Mutations in a helical minibinder designed against a HicB family antitoxin

A tyrosine on a strand, with several glutamates around it, marks one end of the binding site on this bacterial HicB family antitoxin, from a type II toxin-antitoxin system. From there the site runs along the strand to a helical surface bearing a second tyrosine, cysteines, a leucine and a histidine. All structures and changes in binding described here are computed, and none has been measured.

The target sequence is: MSRFKVIIREEPEGGYTACVPSLDGCISYGETIEEVRMMIKDAIECYKKCLKEHGDSSCDDSNCYVEEISVNDE

The starting binder, 80 residues long, is: NKELKKQIRKYRAFADNYYGLFKIKIRYLERNKSKKDSKEIEELKKEINDLRDKAYSVIEKGKFEEFDDLAEEFKKILEQ

Backbone model:
């Protein structure tokens, strides 16, 4: 089982964009949270298949951590 | 118009996905020392970059049916 970290952004015009930072270009859009989660999962599966077919074994994100870090805006 | 902006974002995501998959293929071709020489690889890169630019243009103009045709061209190149 492979695990990937996904960043989801709510868009000003509505809907959500999801991206996978470790997979360049792996992005999806959905009008609801449920839809974008389904769409990004499908995109990840497509990327994994392509990497495997081209001899790249990709590590997943199991050893990656996501942090929220506050900085001063001055 | 919010509905148009949503559609543009949806199709831009598709275009970005195709281009990302192409970059994986190009890295493979460059690494494997195949009989495809550097000139052939550069021509393929140009073809894909032109296709991406065309795709972004039709998406920004709301011509989403034209994007579907371009997506088929991406798929053909990825399968070569």
């Amino acid at each position: 089982m492979s695990r990937f970290k996904v960043i989801i952004r709510e868009e000003p015009e509505g809907g959500y964009t999801a991206c996978v930072p470790s997979l360049d270009g792996c992005i999806s859009y959905g009008e609801t949270i449920e839809e974008v989660r389904m769409m990004i999962k499908d995109a990840i599966e497509c990327y994994k298949k392509c990497l495997k077919e081209h001899g790249d074994s990709s590590c997943d994100d199991s050893n990656c951590y996501v942090e929220e870090i506050s900085v001063n805006d001055e | 118009n919010k509905e148009l902006k949503k559609q543009i974002r949806k199709y831009r995501a598709f275009a970005d996905n195709y281009y990302g998959l192409f970059k994986i293929k190009i890295r493979y071709l460059e690494r494997n020392k195949s009989k495809k020489d550097s000139k052939e690889i550069e021509e393929l890169k140009k073809e894909i970059n032109d296709l991406r630019d065309k795709a972004y243009s039709v998406i920004e103009k709301g011509k989403f049916e034209e994007f579907d045709d371009l997506a088929e061209e991406f798929k053909k190149i990825l399968e070569q």

The binder lays its first helix across the site. Each variant is made from the reference, meaning the best design so far, and is compared with it. Mutations always refer to the binder, and residues of the target are identified as such.

The first variant is A13W, which replaces an alanine resting against target strand residues I27 and S28. The modelled interaction gets much weaker. No reliable bound arrangement emerges, so the contacts of the tryptophan are unknown. The helix probably lies so close to the strand here that a methyl group fits and an indole ring does not.

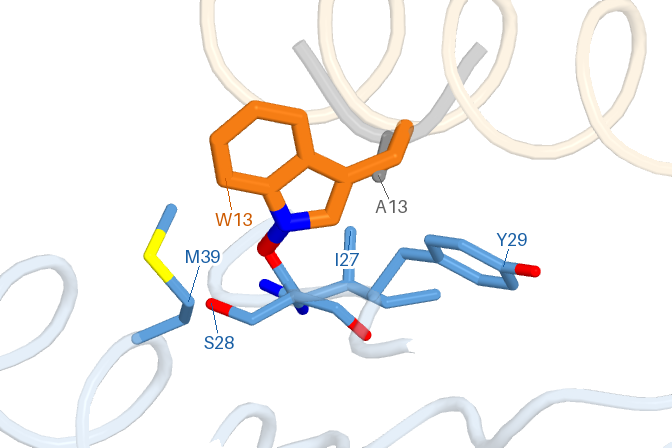
A13W is shown near target I27, S28, Y29 and M39, with the old side chain gray, the new one orange and target residues blue. Each close-up shows one of several predicted models, with close polar atoms joined by dashes; only those that persist from model to model count as bonds in the text.

E3T, R9F and K23Q are made together. Binder E3 sits near the like-charged target E31, R9 lies against target Y29 and forms salt bridges with E11 and E13, and K23 pairs with target D24. Computed binding goes down sharply. F9 keeps only the contact with target Y29, T3 and Q23 have no lasting partners, and K6 loses touch with target E13. The lost salt bridges likely outweigh any relief of repulsion, although the mutations cannot be judged separately.

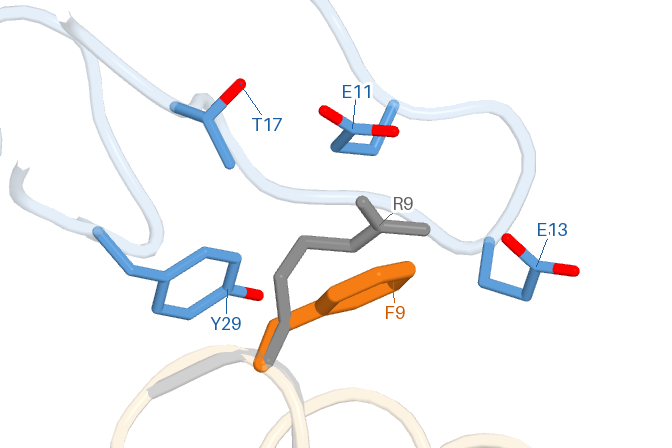
R9F is shown with target E11, E13, T17 and Y29.

In K6M, K10L and K25I, three lysines become hydrophobic. K6 lies against target E13, G14 and Y29, K10 grazes target Y29, and K25 meets target H54. The combination is predicted to impair binding severely. Packing actually grows: M6 adds target E31, L10 settles on target Y29 and I25 adds target C50, while R27 loses its salt bridge to target D56. One reading is that extra packing cannot make up for positive charge removed beside an acidic surface.

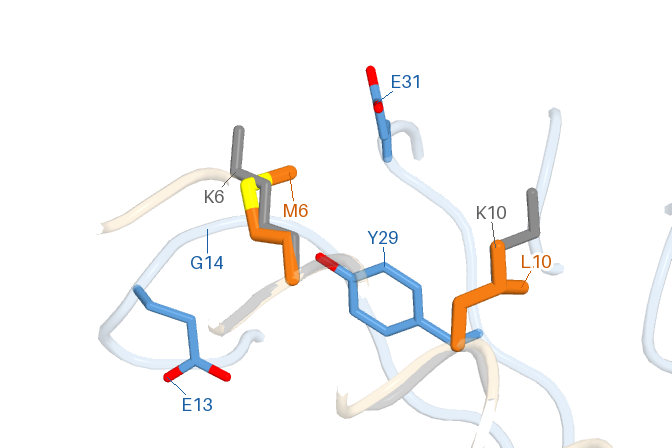
K6M and K10L are shown with target E13, G14, Y29 and E31.

Another variant combines R9N, I24F and R27Q. R9 pairs with target E11 and E13, I24 sits among target Y47, C50 and L51, and R27 pairs with target D56. This design is expected to be a far weaker binder. It cannot be placed on the target with confidence, so the cause is uncertain. Removing the arginines and crowding the helical patch with a phenyl ring are both plausible contributors.

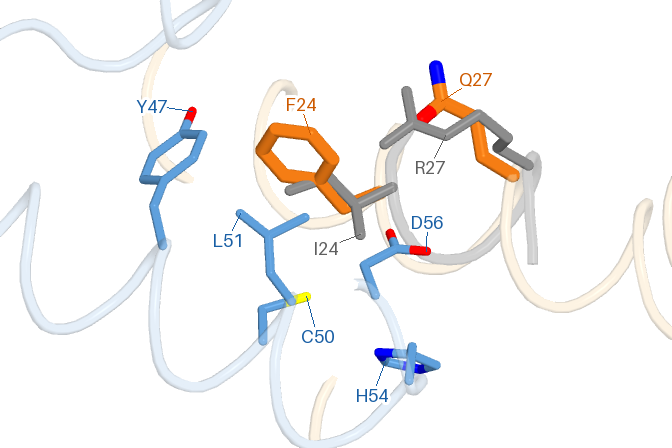
I24F and R27Q are shown with target Y47, C50, L51, H54 and D56.

I24M alone changes the isoleucine that contacts target Y47, C50 and L51. The modelled interface deteriorates. Methionine reaches the same residues, but the nearby salt bridge from R27 to target D56 disappears. The stiffer, branched isoleucine may hold this part of the helix in position better than a flexible chain does.

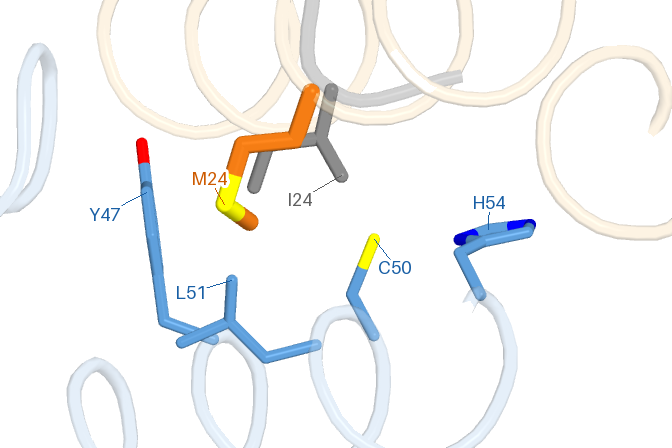
I24M is shown with target Y47, C50, L51 and H54.

D16S shortens and neutralizes an aspartate that lies against target I27. The mutation is predicted to improve binding, and this variant becomes the reference. Serine forms a hydrogen bond to the backbone of target G25, while the bond between the backbone of N17 and target Y47 is lost. A small hydroxyl group probably suits this spot because it can satisfy the target backbone without the cost of holding a charge against a hydrophobic side chain.

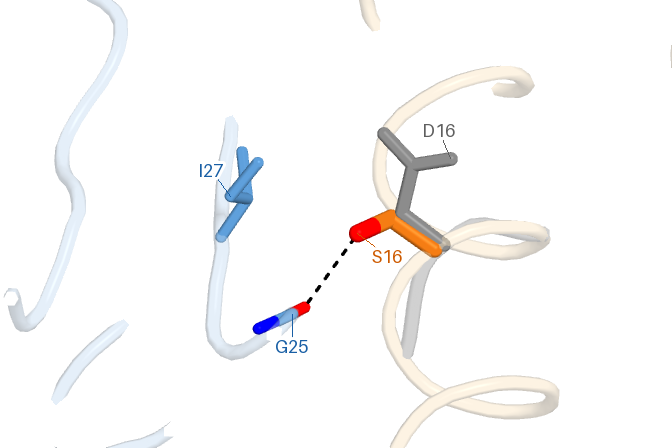
D16S is shown with target G25 and I27.

With S16 in place, F14L, K25R and R27Q alter residues that only brush target M39, H54 and D56, respectively. Computed binding goes down. L14 and Q27 make no persistent contact, and R25 remains at the fringe of target H54. The loss of even marginal contacts may matter, but such small differences do not clearly explain the result.

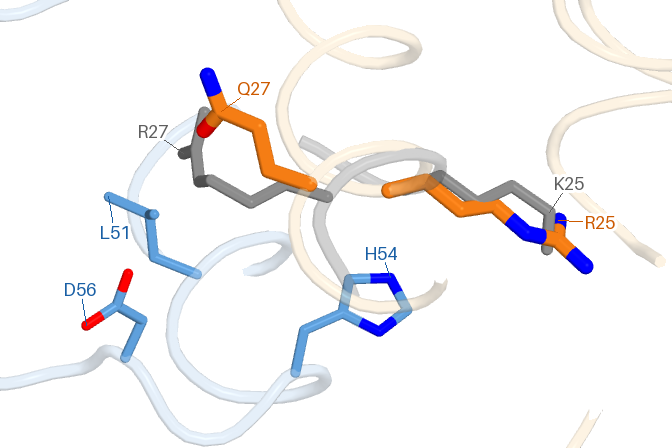
K25R and R27Q are shown with target L51, H54 and D56.

The next variant carries K5L, S16D and F67Y. K5 rests on target E13, S16 bonds to the backbone of target G25, and F67, in the third helix, has no stable contact with the target. The modelled interaction gets weaker. L5 still meets target E13, and Y67 remains out of contact. D16 returns to target I27, and the backbone of N17 regains its bond to target Y47. Reversal of D16S is the likeliest cause, given that mutation's effect alone, though the other two may contribute.

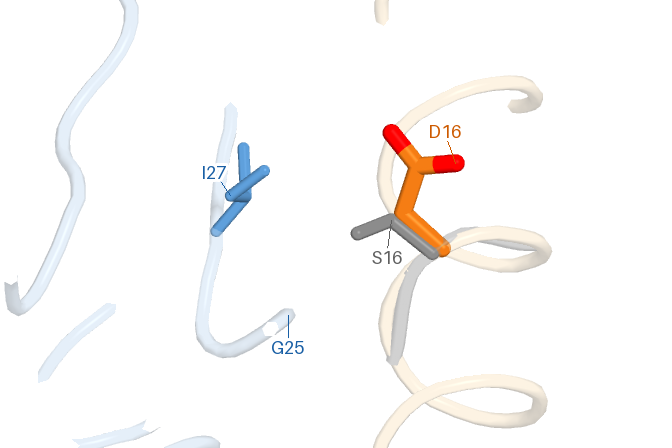
S16D is shown with target G25 and I27.

R9Y, G20F and I24L are introduced together. R9 pairs with target E11 and E13 and lies on target Y29, close to the target's own R9. G20 just reaches target D24 and Y47, and I24 occupies the patch formed by target Y47, C50 and L51. The modelled interface deteriorates greatly, leaving no dependable complex to inspect. As in both earlier variants lacking binder R9, lost charge pairing is a possible cause. A phenyl ring may also find no room where glycine faces the target.

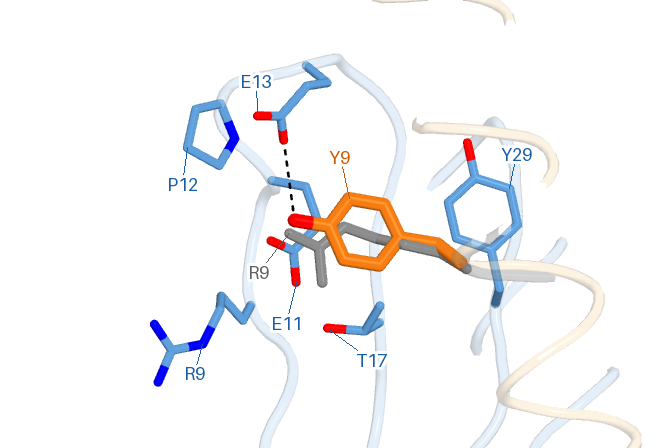
Binder mutation R9Y is shown with target R9, E11, P12, E13, T17 and Y29.

K10R, N17I and Y28S are spread along the first helix. K10 lightly touches target Y29, N17 hydrogen-bonds to the backbone of target I27, and Y28 leans on target H54. The variant is expected to be a stronger binder, and all three mutations join D16S in the reference. R10 lies on target Y29 and forms salt bridges with E31 and E35. I17 trades the hydrogen bond for nonpolar contact with target A43, and S28 keeps touching target H54 while bonding to its backbone. Arginine's broad charged group seems well suited to neighbouring glutamates, as does isoleucine to a small hydrophobic surface, but this variant cannot apportion the gain.

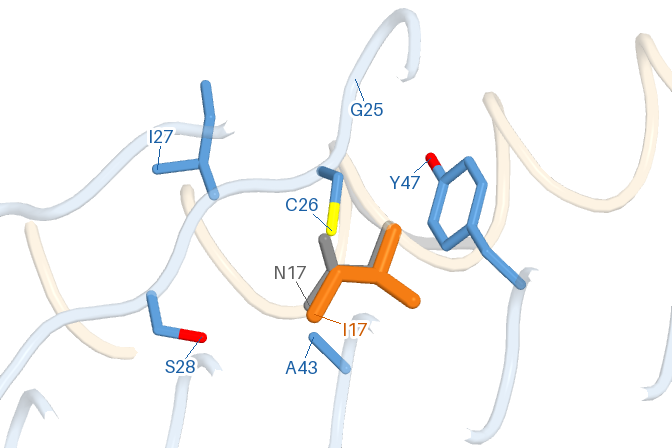
N17I is shown with target G25, C26, I27, S28, A43 and Y47.

K6R exchanges the lysine lying against target E13, G14 and Y29 for another basic residue. Computed binding stays about the same, and the mutation is not kept. Arginine retains those contacts and adds a hydrogen bond to the backbone of target E13 and a salt bridge with target E31. These may bring little because they compete with water, and because binder R10 already pairs with that glutamate.

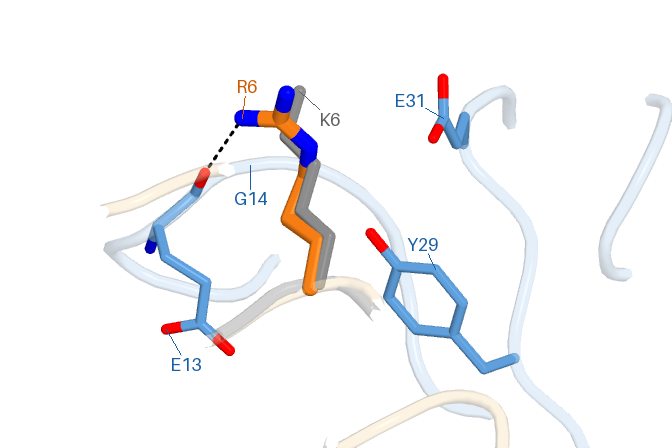
K6R is shown with target E13, G14, Y29 and E31.

K5L, now on its own, removes the charge from a lysine touching target E13. The modelled interaction is essentially unchanged, and the reference keeps K5. Leucine makes the same contact, which suggests that this lysine contributes through its carbon chain, if at all. The result also supports S16D as the more damaging change in the earlier variant containing both.

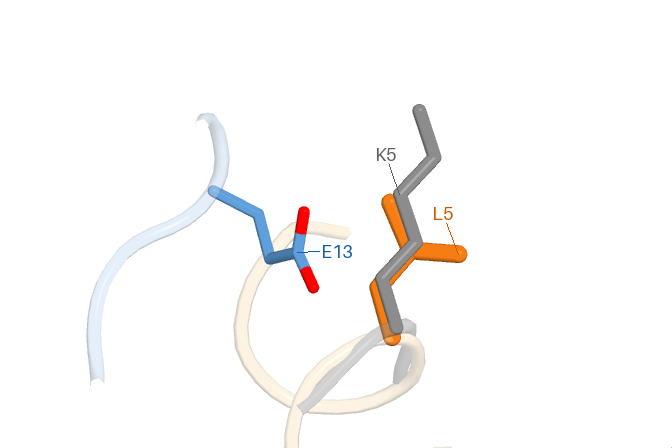
K5L is shown with target E13.

K6R next appears with I17N and L21F. In the reference, K6 contacts target E13, G14 and Y29, I17 contacts target A43, and L21 contacts target Y47 and C50. Together the mutations are predicted to impair binding. R6 makes the same additional bonds as before. N17 leaves target A43 to touch target Y47 and bond with the I27 backbone, and F21 adds target C46. Since K6R alone is neutral, the cost probably comes from losing the isoleucine, enlarging position 21, or both.

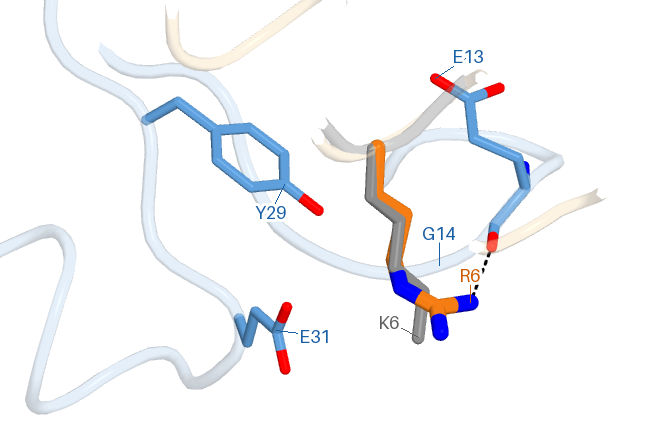
K6R is shown beside target E13, G14, Y29 and E31.

L21R puts a charged residue in place of the leucine on target Y47 and C50. The result is expected to be a weaker binder. Arginine touches target C46 and C50 but leaves Y47, and the contacts of F14 with target M39 and of I17 with target A43 both vanish. A charge seems poorly accommodated on this largely nonpolar surface, and it may shift the adjoining turns of the binder helix.

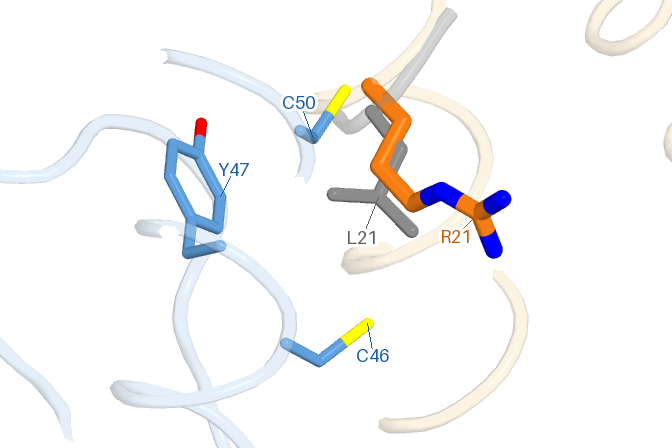
L21R is shown with target C46, Y47 and C50.

K5L and K6R are combined with K33P. K5 and K6 both touch target E13, with K6 also on target G14 and Y29, whereas K33 lies in a loop and has no regular partner on the target. The modelled interface is about as good as before, and the reference stands. L5 stays on target E13, R6 again bonds to the target's E13 backbone and E31 side chain, and P33 remains out of contact. The two individually neutral mutations appear to gain nothing from each other, and the loop seems to tolerate proline.

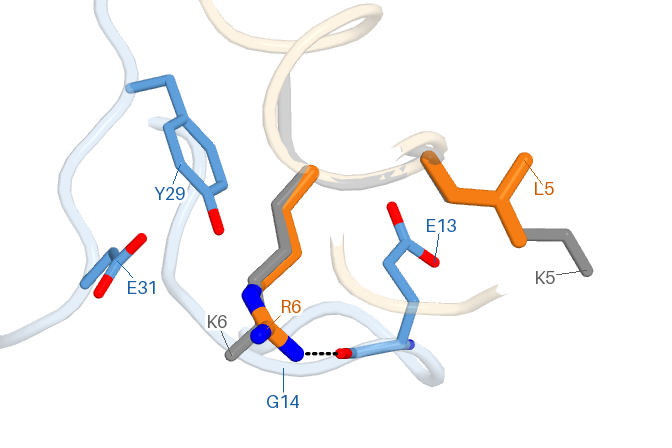
K6R and K5L are shown with target E13, G14, Y29 and E31.

S28Y restores the original tyrosine where serine touches target H54 and bonds to its backbone. The mutation is predicted to have little effect on binding, so S28 stays. Tyrosine keeps the contact without the hydrogen bond. Either residue appears adequate, which implies that the earlier gain comes mainly from K10R, N17I or the two together.

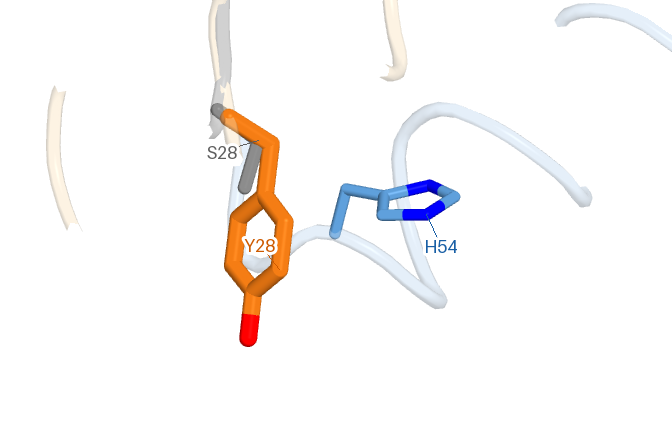
S28Y is shown with target H54.

K5L and K6R are also tried with K61Q. The first two lysines lie at target E13, K6 extending to target G14 and Y29, while K61 in the second helix does not steadily engage the target. Computed binding holds roughly level, and none of the three is carried forward. L5 touches target E13 and Q61 finds no partner. R6 contacts target E13 and Y29 and bonds to the E13 backbone, but here lacks the contacts with target G14 and E31. This fits the view that its extra salt bridge is worth little.

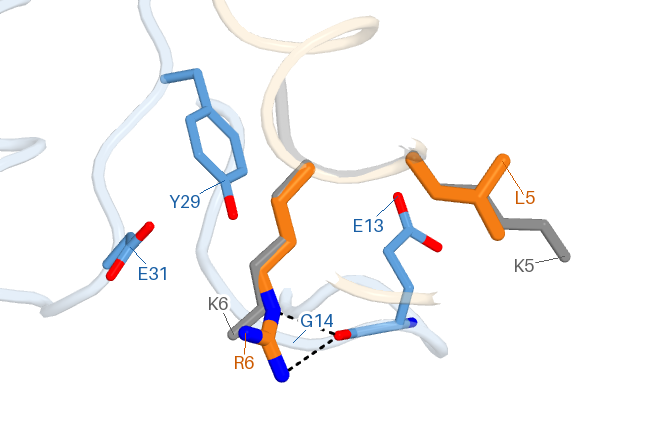
K6R and K5L are shown beside target E13, G14, Y29 and E31.

A13S, I17M and L21I change the middle of the interface, where A13 meets target I27 and S28, I17 meets target A43, and L21 meets target Y47 and C50. The modelled interaction gets weaker. Each position keeps its partners and M17 adds target C26 and Y47, but F14 comes away from target M39. A hydroxyl in the close fit at position 13, or altered shapes at 17 and 21, may seat the helix less well. The contacts do not distinguish these possibilities.

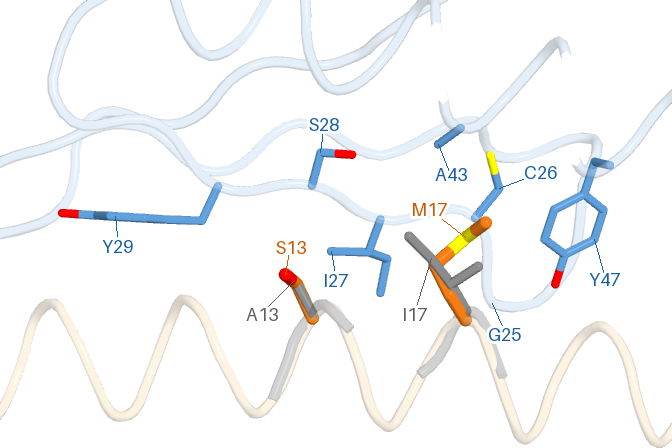
I17M and A13S are shown with target G25, C26, I27, S28, Y29, A43 and Y47.

R10D reverses the charge of the arginine that lies on target Y29 and pairs with target E31 and E35. Computed binding goes down steeply. Aspartate only skims target Y29, K5 loses target E13, and K6 loses target E13 and G14. Repulsion from the glutamates probably loosens this whole end of the helix. The position is clearly sensitive in the model, although a charge reversal does not show how much arginine gains over lysine.

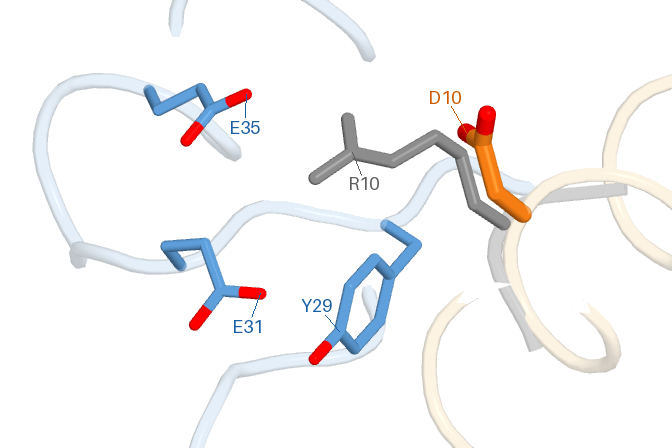
R10D is shown with target Y29, E31 and E35.

The best design overall carries K10R, D16S, N17I and Y28S. It is predicted to bind more strongly than the starting design, and its interface is modelled with confidence.

Its sequence is: NKELKKQIRRYRAFASIYYGLFKIKIRSLERNKSKKDSKEIEELKKEINDLRDKAYSVIEKGKFEEFDDLAEEFKKILEQ

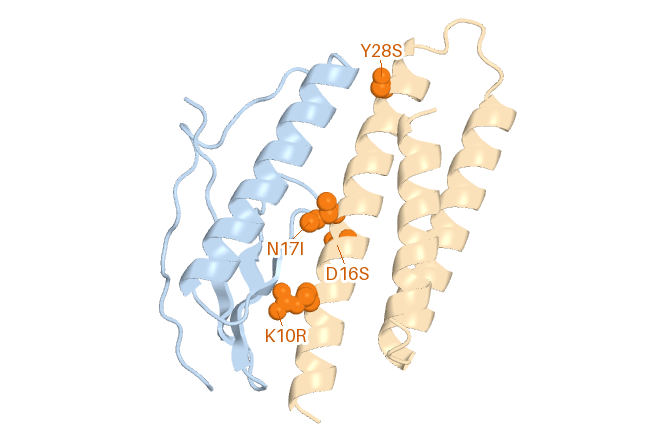
The whole final complex is shown with the target pale blue, the binder pale orange and the side chains that differ from the start as orange spheres.

For this target, the predictions favor a helix with positive charge toward both ends and a closely fitted, mostly nonpolar middle. Around target Y29 they favor arginine at binder positions 9 and 10, the first paired with target E11 and E13 and the second with target E31 and E35. An acid at 10 is strongly disfavored, as is every variant lacking binder R9, though that residue is never changed alone. Position 6 accepts lysine or arginine, position 5 lysine or leucine, and position 28 serine or tyrosine.

In the middle, the predictions favor alanine at 13 and serine at 16, where the helix passes close to target G25, I27 and S28. Against the target's helical surface they favor isoleucine at 17, leucine at 21 and isoleucine at 24, with the evidence for 17 coming only from combined mutations. More tentatively, they support keeping binder F14 and G20, along with K23 and R27 opposite target D24 and D56. They argue against a bulky ring at 13, aspartate at 16, arginine at 21 and methionine at 24, and against exchanging several basic residues at once for hydrophobic packing.